# A Three-Part Grip: Fitting a Minibinder to a DUF559 Domain

Picture a phenylalanine on a strand of the target, broad, flat and greasy, with other aromatic side chains in the same site. What should a binder place against it? The target is a DUF559 domain-containing protein from Bacteria, and the binder is a 66-residue minibinder. Structures and binding effects alike are computed, read from how a structure prediction model judges the interface; none is measured.

Target sequence: MPKITNRVRDMRKHATKAEDILWQAIRGSKLGEKFIRQKPFTFEYNEVQRTFIADFYCSKAKLIIEVDGHIHDDQKEYDELRTEIIKLLGMKVIRFTNEQVINDIEKVKQVIKEYLGTT

Starting binder sequence: NEEEEESEEERRRKMRKLREIAPRLYRLLREARKNGDKKHIAMSEELIAMVEALMENGGKAALLNQ

Folding the sequences together gives this model.
Amino acid sequence: MPKITNRVRDMRKHATKAEDILWQAIRGSKLGEKFIRQKPFTFEYNEVQRTFIADFYCSKAKLIIEVDGHIHDDQKEYDELRTEIIKLLGMKVIRFTNEQVINDIEKVKQVIKEYLGTT
Amino acid sequence: NEEEEESEEERRRKMRKLREIAPRLYRLLREARKNGDKKHIAMSEELIAMVEALMENGGKAALLNQ
Repeated sequence: MPKITNRVRDMRKHATKAEDILWQAIRGSKLGEKFIRQKPFTFEYNEVQRTFIADFYCSKAKLIIEVDGHIHDDQKEYDELRTEIIKLLGMKVIRFTNEQVINDIEKVKQVIKEYLGTT
Repeated sequence: NEEEEESEEERRRKMRKLREIAPRLYRLLREARKNGDKKHIAMSEELIAMVEALMENGGKAALLNQ
């Protein structure tokens, strides 16, 4: 029987907490624009629909926001490649760590506002 | 002429970038499969599908319901 280690379970709890903190900060157009949480982007490849899901998305700004807690080098490479591919699809991407969201939500909101209004 | 050069140059840049990304994704998938890492297998397959779709369409991907 596979077991989720306490470390993996703790990371999931922090990711859920950070995502919720950010959602509460941006939902209801609190930063001036509407965001959708858990936004699916669907494309077709080899006659099969495939979907990637962004943590948060503002359609008007074409801005994706992702909240990550990296602790492995291969996770960093995956995130880097994901960001580059999303940019090639024509969207902007900003990433925050769980710690940034939990510990510095006002700075996170400030960065998001810059991407919404002036970028 | 200049508009075609900028568009073609942008497309060539995208295709070069995709050709750099694809082998890295296949290596990540191979490593994830070797380790039985279901999470990274799924993540790699998602990205490979996006890259392959872009490469098949000359750097243009049609996102459904954008």

That phenylalanine is the target's Phe43. In the starting model, the binder's helix 2 covers it with Ala49, Met50 and Ala53. Helix 1 lies along target helices, near Glu77, Leu81 and Leu88, and the C-terminal loop runs beside the strand residues Phe41 and Thr42. Each variant below is compared with the running best, which changes only when a variant is predicted to bind more strongly.

## p.Arg24His + p.Leu63Trp

Problem: Arg24 sits in the binder's helix 1 and Leu63 in its C-terminal loop. What happens when one becomes histidine and the other tryptophan?

Solution: Predicted binding is about the same, so the running best stays as it is. His24 keeps contact with the target's Leu81 but gives up Arg24's salt bridge with Glu77. Trp63 reaches beyond Phe41 to Phe43, Leu89 and Met91. Perhaps the added aromatic contact offsets the lost charge pair.

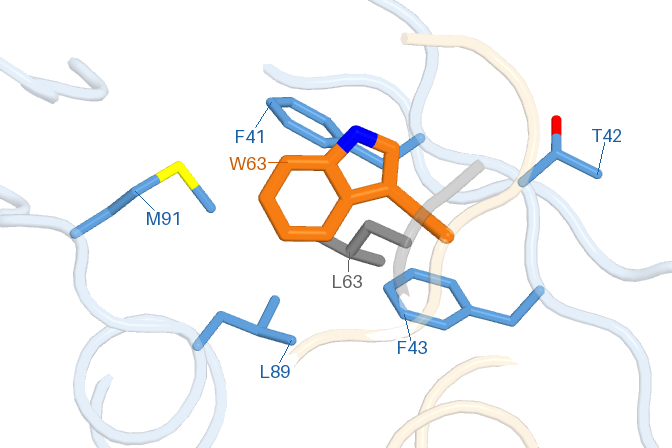
Close-up of p.Leu63Trp, old side chain gray and new one orange, with the target's Phe41, Thr42, Phe43, Leu89 and Met91 in blue. Here and below, any dashes link polar atoms that lie close in one sampled model; the discussion ignores those that don't recur across predictions.

## p.His40Arg + p.Met50Val + p.Glu52Trp + p.Ala62Trp

Problem: Three swaps fall in helix 2 and one in the loop. Do two new tryptophans, an arginine and a smaller residue at 50 help?

Solution: They leave predicted binding essentially unchanged, and none is kept. Arg40 gains a salt bridge with the target's Asp74, as opposite charges would suggest, and a hydrogen bond to Gln75. Val50 loses Phe52 but meets Leu89. Trp52 stays against Tyr45, as Glu52 was, while Trp62 only grazes Thr42 and Phe43.

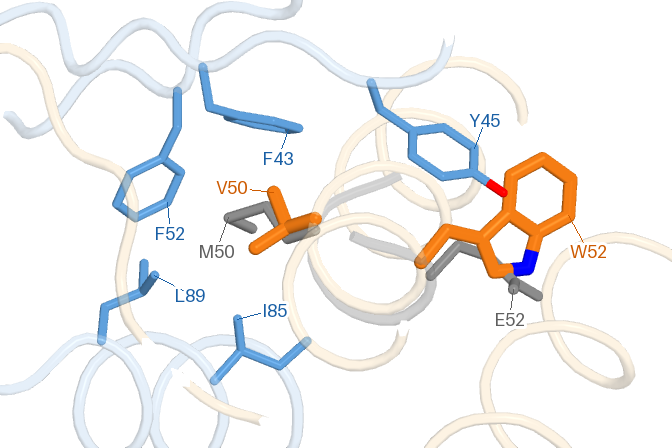
Close-up of p.Met50Val and p.Glu52Trp, with the target's Phe43, Tyr45, Phe52, Ile85 and Leu89.

## p.Lys17Arg + p.Leu47Val + p.Glu52Asp + p.Glu56Arg

Problem: Two swaps keep their charge, one trims a greasy side chain, and one reverses a charge near the end of helix 2. Which way does the sum fall?

Solution: Predicted binding is weaker, and the running best is unchanged. Arg17 keeps the salt bridge with the target's Glu84 and the contact with Leu88; Asp52 still meets Tyr45. Val47 loses Tyr78 but holds Arg82 and Ile85. Arg56 has only a glancing contact, as Glu56 did. These contacts don't show which swap is costly.

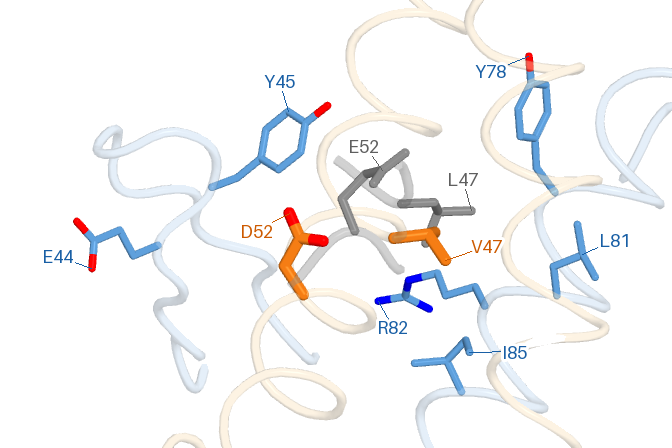
Close-up of p.Leu47Val and p.Glu52Asp, with the target's Glu44, Tyr45, Tyr78, Leu81, Arg82 and Ile85.

## p.Arg24Phe + p.Glu46Phe

Problem: Here two charged residues, one on each binder helix, become phenylalanine. Is grease a fair trade for charge?

Solution: It makes no real difference to predicted binding, and neither swap is carried forward. Phe24 still touches the target's Glu77 and Leu81, without the salt bridge. Phe46 gives up its own salt bridge, with Arg82, but spreads over Phe43, Arg50, Thr51 and Phe52. Aromatic contact may pay for the lost charge pairs.

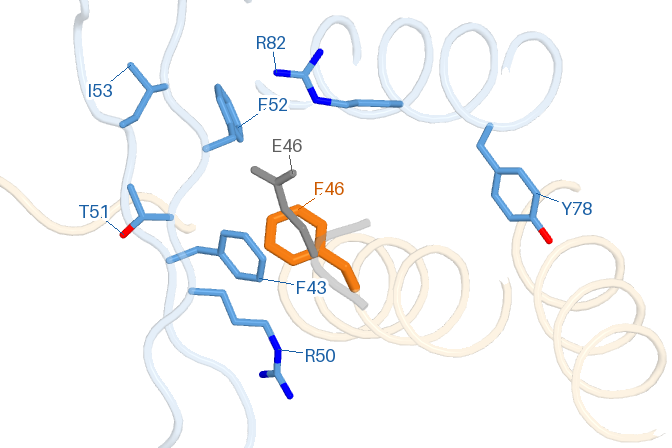
Close-up of p.Glu46Phe, with the target's Phe43, Arg50, Thr51, Phe52, Ile53, Tyr78 and Arg82.

## p.Leu18Gln + p.Leu28Gln

Problem: Two leucines in helix 1 become glutamine, similar in length but polar. Can the interface absorb that?

Solution: Predicted binding is weaker, and both leucines stay. Gln18 loses most of its contact with the target's Leu88, while Gln28 keeps touching Glu77 and adds a hydrogen bond to it. A polar side chain probably suits greasy Leu88 poorly, but the two swaps are not separated.

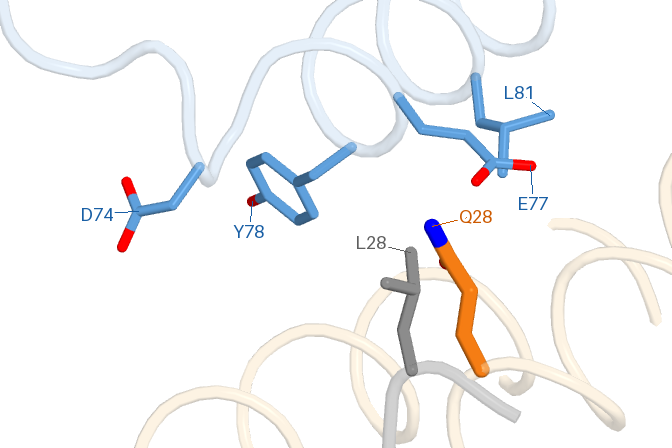
Close-up of p.Leu28Gln, with the target's Asp74, Glu77, Tyr78 and Leu81.

## p.Met43Gly + p.Gln66Ile

Problem: In helix 2, Met43 loses its whole side chain; at the C-terminus, Gln66 turns greasy. Does either matter?

Solution: Predicted binding holds level, so the running best remains. Gly43 leaves only a faint contact with the target's Tyr78, where Met43 also met Gln75. Ile66 lightly touches Phe41 and Tyr57. The model seems to ask little of the side chain at 43, though a gain at 66 could mask a loss.

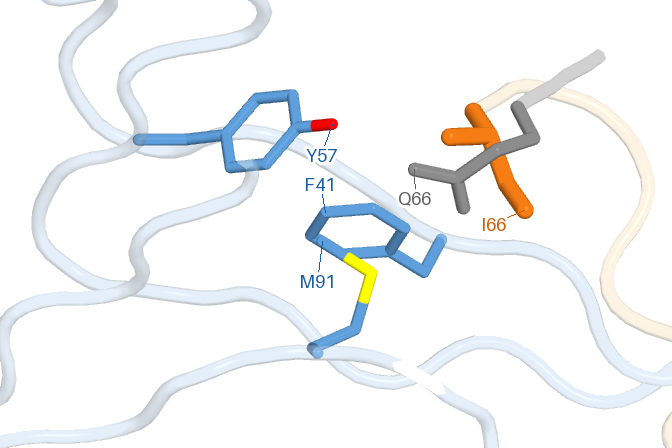
Close-up of p.Gln66Ile, with the target's Phe41, Tyr57 and Met91.

## p.Met43Leu + p.Leu63Phe

Problem: Position 43 now takes leucine, and loop position 63 takes phenylalanine. Does a greasy pair do more?

Solution: There is no clear change in predicted binding, and neither swap is adopted. Leu43 keeps the target's Tyr78 but not Gln75. Phe63 adds Phe43, Leu89 and Met91 to the original contact with Phe41. More aromatic contact does not, by itself, guarantee a predicted gain.

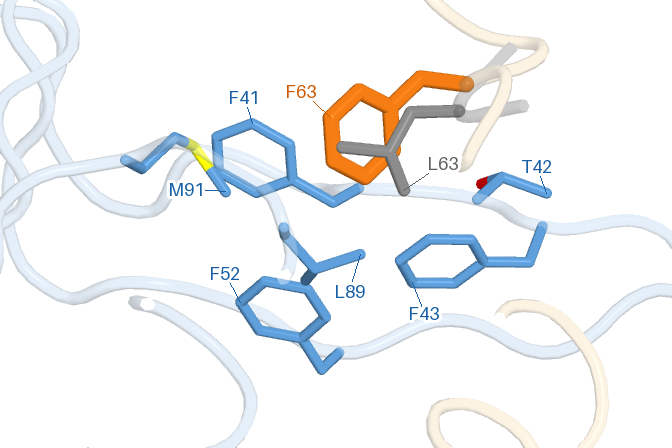
Close-up of p.Leu63Phe, with the target's Phe41, Thr42, Phe43, Phe52, Leu89 and Met91.

## p.Arg24Thr + p.Met43Gln + p.Glu52Gln + p.Leu54Met

Problem: One swap shortens a helix 1 arginine, and three adjust helix 2. What is the net effect?

Solution: Predicted binding is much as before, so nothing is carried forward. Thr24 loses the salt bridge with the target's Glu77 and nearly all its contact. Gln43 hydrogen-bonds to Gln75 and keeps Tyr78, Gln52 still meets Tyr45, and Met54 touches Leu88 as well as Leu89. Small gains may balance the loss at 24.

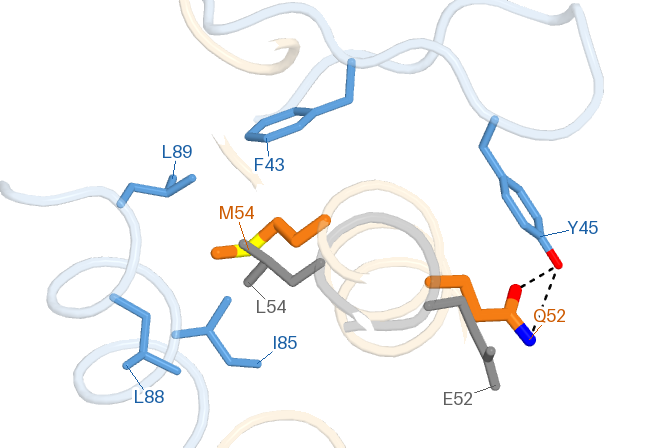
Close-up of p.Leu54Met and p.Glu52Gln, with the target's Phe43, Tyr45, Ile85, Leu88 and Leu89.

## p.Leu18Phe + p.Leu64Lys

Problem: Leu18 in helix 1 becomes a larger aromatic, and Leu64 in the loop gains a positive charge. How does the interface respond?

Solution: With weaker predicted binding, this variant leaves the running best in place. Phe18 still meets the target's Leu88. Lys64 keeps the backbone-to-backbone hydrogen bond with Thr42, but its side chain leaves Thr42, Phe43 and Gln49. A charged side chain is probably a poor match for Phe43, though Phe18 may share the cost.

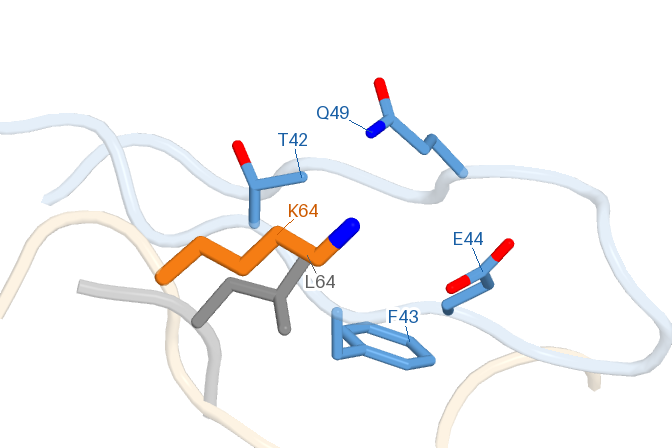
Close-up of p.Leu64Lys, with the target's Thr42, Phe43, Glu44 and Gln49.

## p.Leu18Met + p.Leu25Phe

Problem: Both swaps lie in helix 1, and both stay greasy. Is that enough?

Solution: No: predicted binding is much weaker, and both leucines remain. Met18 hardly meets the target's Leu88. Phe25 keeps Leu81 and gains Ile85, while the binder's Ile21 loses Ile85. The larger phenylalanine may disturb its neighbor, but the drop can't be assigned to one swap.

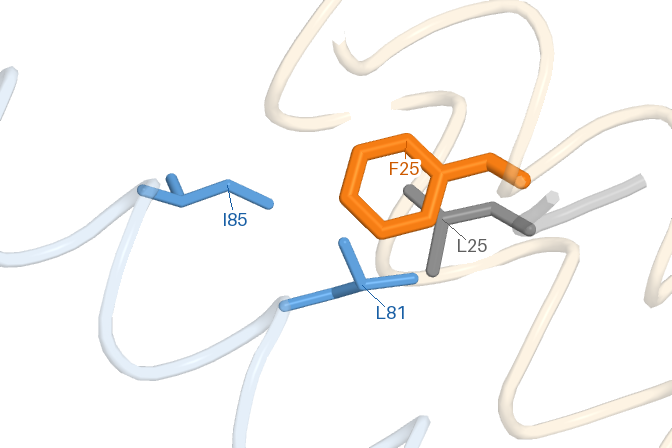
Close-up of p.Leu25Phe, with the target's Leu81 and Ile85.

## p.Met43Arg + p.Met50Leu

Problem: Two helix 2 methionines change, one to a charged residue and one to a more compact greasy one. What follows?

Solution: Predicted binding is stronger, and the running best now carries Arg43 and Leu50. Arg43 trades contact with the target's Gln75 and Tyr78 for a salt bridge with Asp79. Leu50 keeps Phe43, Phe52 and Ile85 and adds Leu89. Leucine plausibly suits that greasy cluster, but the gain belongs to the pair.

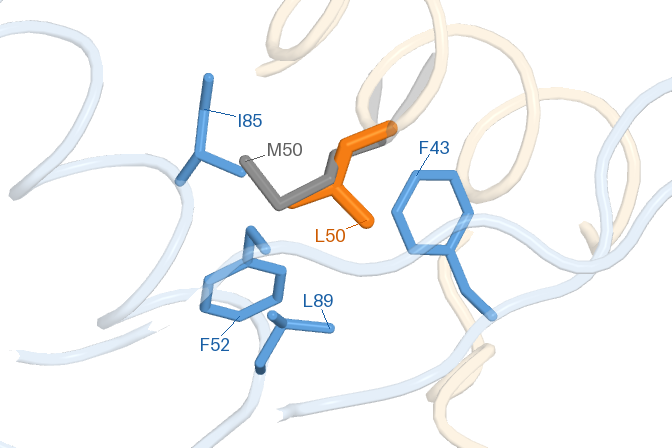
Close-up of p.Met50Leu, with the target's Phe43, Phe52, Ile85 and Leu89.

## p.His40Leu + p.Glu56Arg

Problem: Near the start of helix 2, His40 becomes greasy; near its end, Glu56 reverses charge. Does the updated design benefit?

Solution: Predicted binding barely moves, and His40 and Glu56 stay. Leu40 touches the target's Asp74 as well as Tyr78. Arg56 exchanges its contact with Tyr45 for a hydrogen bond to Asn46. One modest contact appears to replace another.

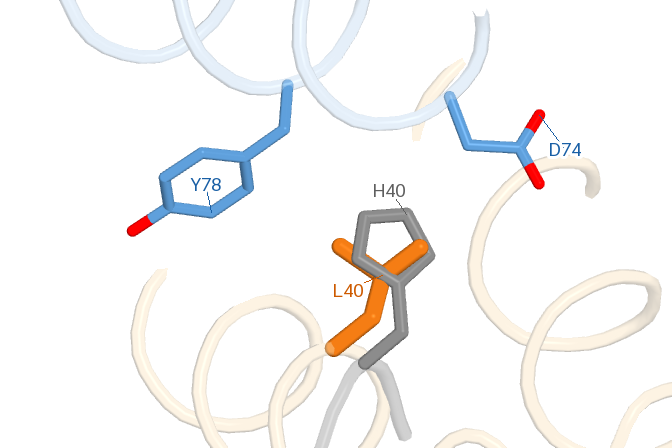
Close-up of p.His40Leu, with the target's Asp74 and Tyr78.

## p.Lys39His + p.Glu52Gln

Problem: Lys39 and Glu52 are both in helix 2. What if one becomes histidine and the other loses its charge?

Solution: Nothing much changes in predicted binding, and the running best stands. Position 39 has no lasting contact with the target before or after, so attention falls on 52. Gln52 loses a hydrogen bond to Tyr45 but still lies against it, which suggests the negative charge is not essential.

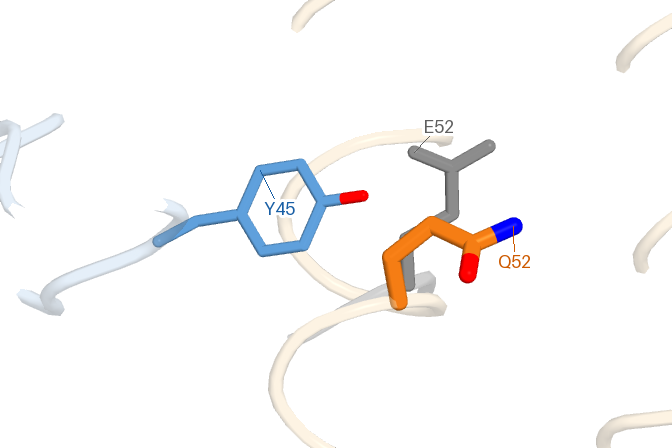
Close-up of p.Glu52Gln, with the target's Tyr45.

## p.Leu54Met + p.Ala62Pro

Problem: Met54 returns in helix 2, now beside a proline in the loop. What does this pairing do?

Solution: Predicted binding is stronger, so Met54 and Pro62 join Arg43 and Leu50 in the running best. Met54 again meets the target's Leu88 as well as Leu89. Pro62 settles against Phe43, where Ala62 made only slight contacts. Greasy contact with Phe43 may help, but neither swap is tested alone here.

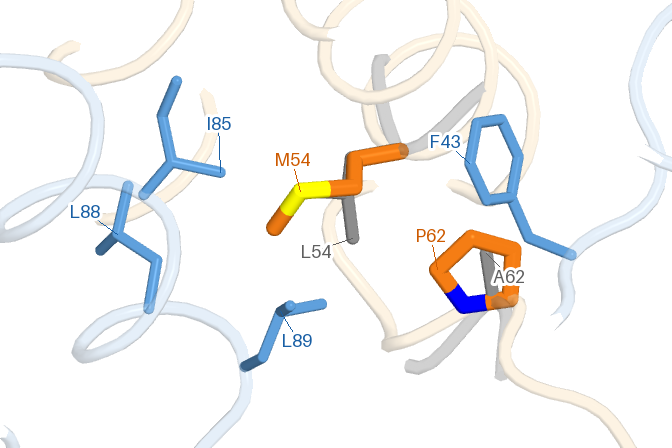
Close-up of p.Ala62Pro and p.Leu54Met, with the target's Phe43, Ile85, Leu88 and Leu89.

## p.Glu2Asn + p.Ser44Ala

Problem: Glu2 lies in the N-terminal loop, Ser44 in helix 2. Does removing a charge and a hydroxyl matter?

Solution: Predicted binding stays level, and neither swap is kept. Residue 2 has no stable target contact either way. Ala44 sits more firmly against the target's Tyr78, and His40 gains contact there, but Leu47 loses its own. These shifts may cancel.

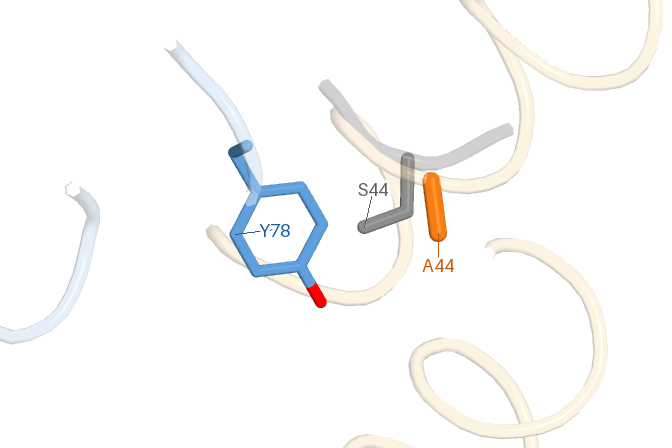
Close-up of p.Ser44Ala, with the target's Tyr78.

## p.Glu3Asp + p.Leu64Ile

Problem: One swap shortens an acid in the N-terminal loop; the other reshapes a greasy side chain in the C-terminal loop. Is the new shape accepted?

Solution: It is, with no real change in predicted binding, though the running best does not take it up. Residue 3 has no stable target contact. Ile64 keeps the backbone pairing with the target's Thr42 and the contacts with Thr42 and Gln49, but loses Phe43. Isoleucine is still greasy, which may be why it is tolerated.

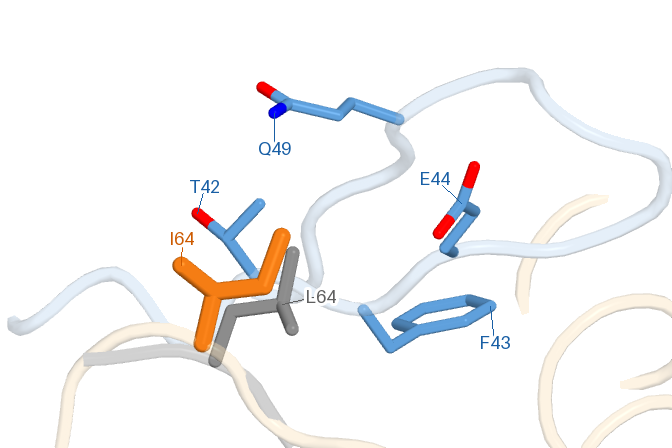
Close-up of p.Leu64Ile, with the target's Thr42, Phe43, Glu44 and Gln49.

## p.Arg43Ile + p.Glu46Gly + p.Ala61Ser + p.Leu64Ile

Problem: Ile64 comes back with three partners: two in helix 2 that remove charge, and a small polar residue in the loop. What does the set do together?

Solution: Predicted binding is stronger, and all four swaps enter the running best. Ile43 keeps the target's Tyr78 but loses a hydrogen bond to Gln75. Gly46 and Ser61 make only faint contacts. Ile64 keeps its backbone pairing and touches Thr42 and Phe43. Elsewhere, Ser44 gains a hydrogen bond to Tyr78. The contacts don't clearly explain the gain, and no single swap can claim it.

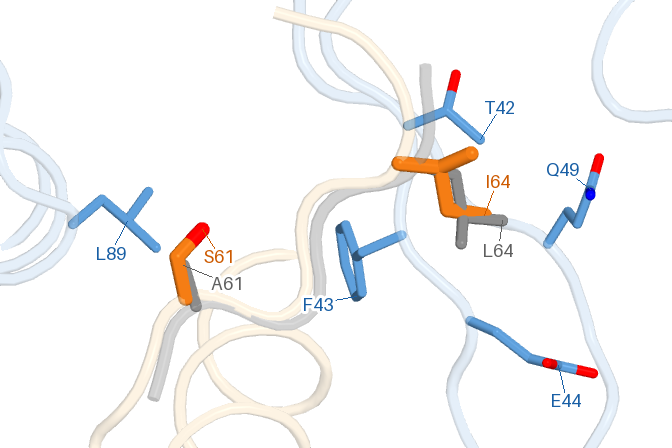
Close-up of p.Leu64Ile and p.Ala61Ser, with the target's Thr42, Phe43, Glu44, Gln49 and Leu89.

## The final design

This last running best is the overall best, with much stronger predicted binding than the start. It carries p.Met43Ile + p.Glu46Gly + p.Met50Leu + p.Leu54Met + p.Ala61Ser + p.Ala62Pro + p.Leu64Ile.

Final binder sequence: NEEEEESEEERRRKMRKLREIAPRLYRLLREARKNGDKKHIAISEGLIALVEAMMENGGKSPLINQ

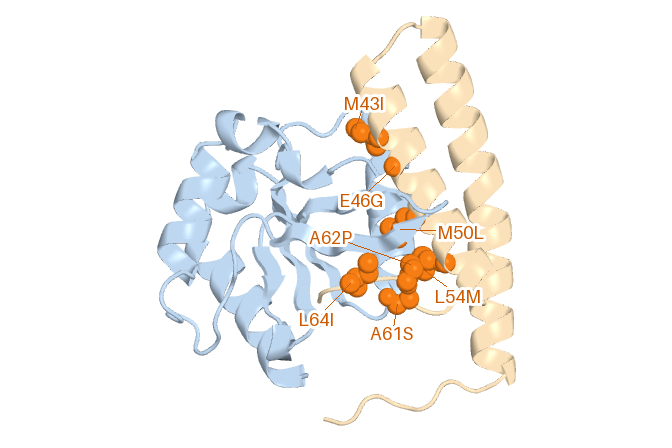
The whole final complex, target pale blue and binder pale orange, with the side chains that differ from the start as orange spheres.

## What this target wants from a binder

The predictions favor a grip in three parts. On helix 1, leucine at 18 faces the target's Leu88, and leucine at 25 faces Leu81. Every variant that replaces Leu18 is predicted to bind more weakly, whether with glutamine, phenylalanine or methionine, but always alongside another swap, so keeping it is prudent rather than proven. Arg24 can pair with Glu77, yet three replacements, each in company, leave predicted binding level.

On helix 2, the center should be greasy: Leu50 against Phe43, Phe52 and Ile85, and Met54 against Leu88 and Leu89. Both arrive in variants with stronger predicted binding, though never alone. Position 43 accepts many side chains, and 52 needs no charge to lie against Tyr45.

In the loop, position 64 should pair its backbone with Thr42 and carry a greasy side chain; lysine there coincides with a predicted loss. Pro62 against Phe43 is favored, with its share of the gain unresolved. Larger aromatics at 63 add contacts but no clear predicted benefit. The main things to avoid are polar or charged side chains facing the greasy patches, and casual changes to the helix 1 leucines.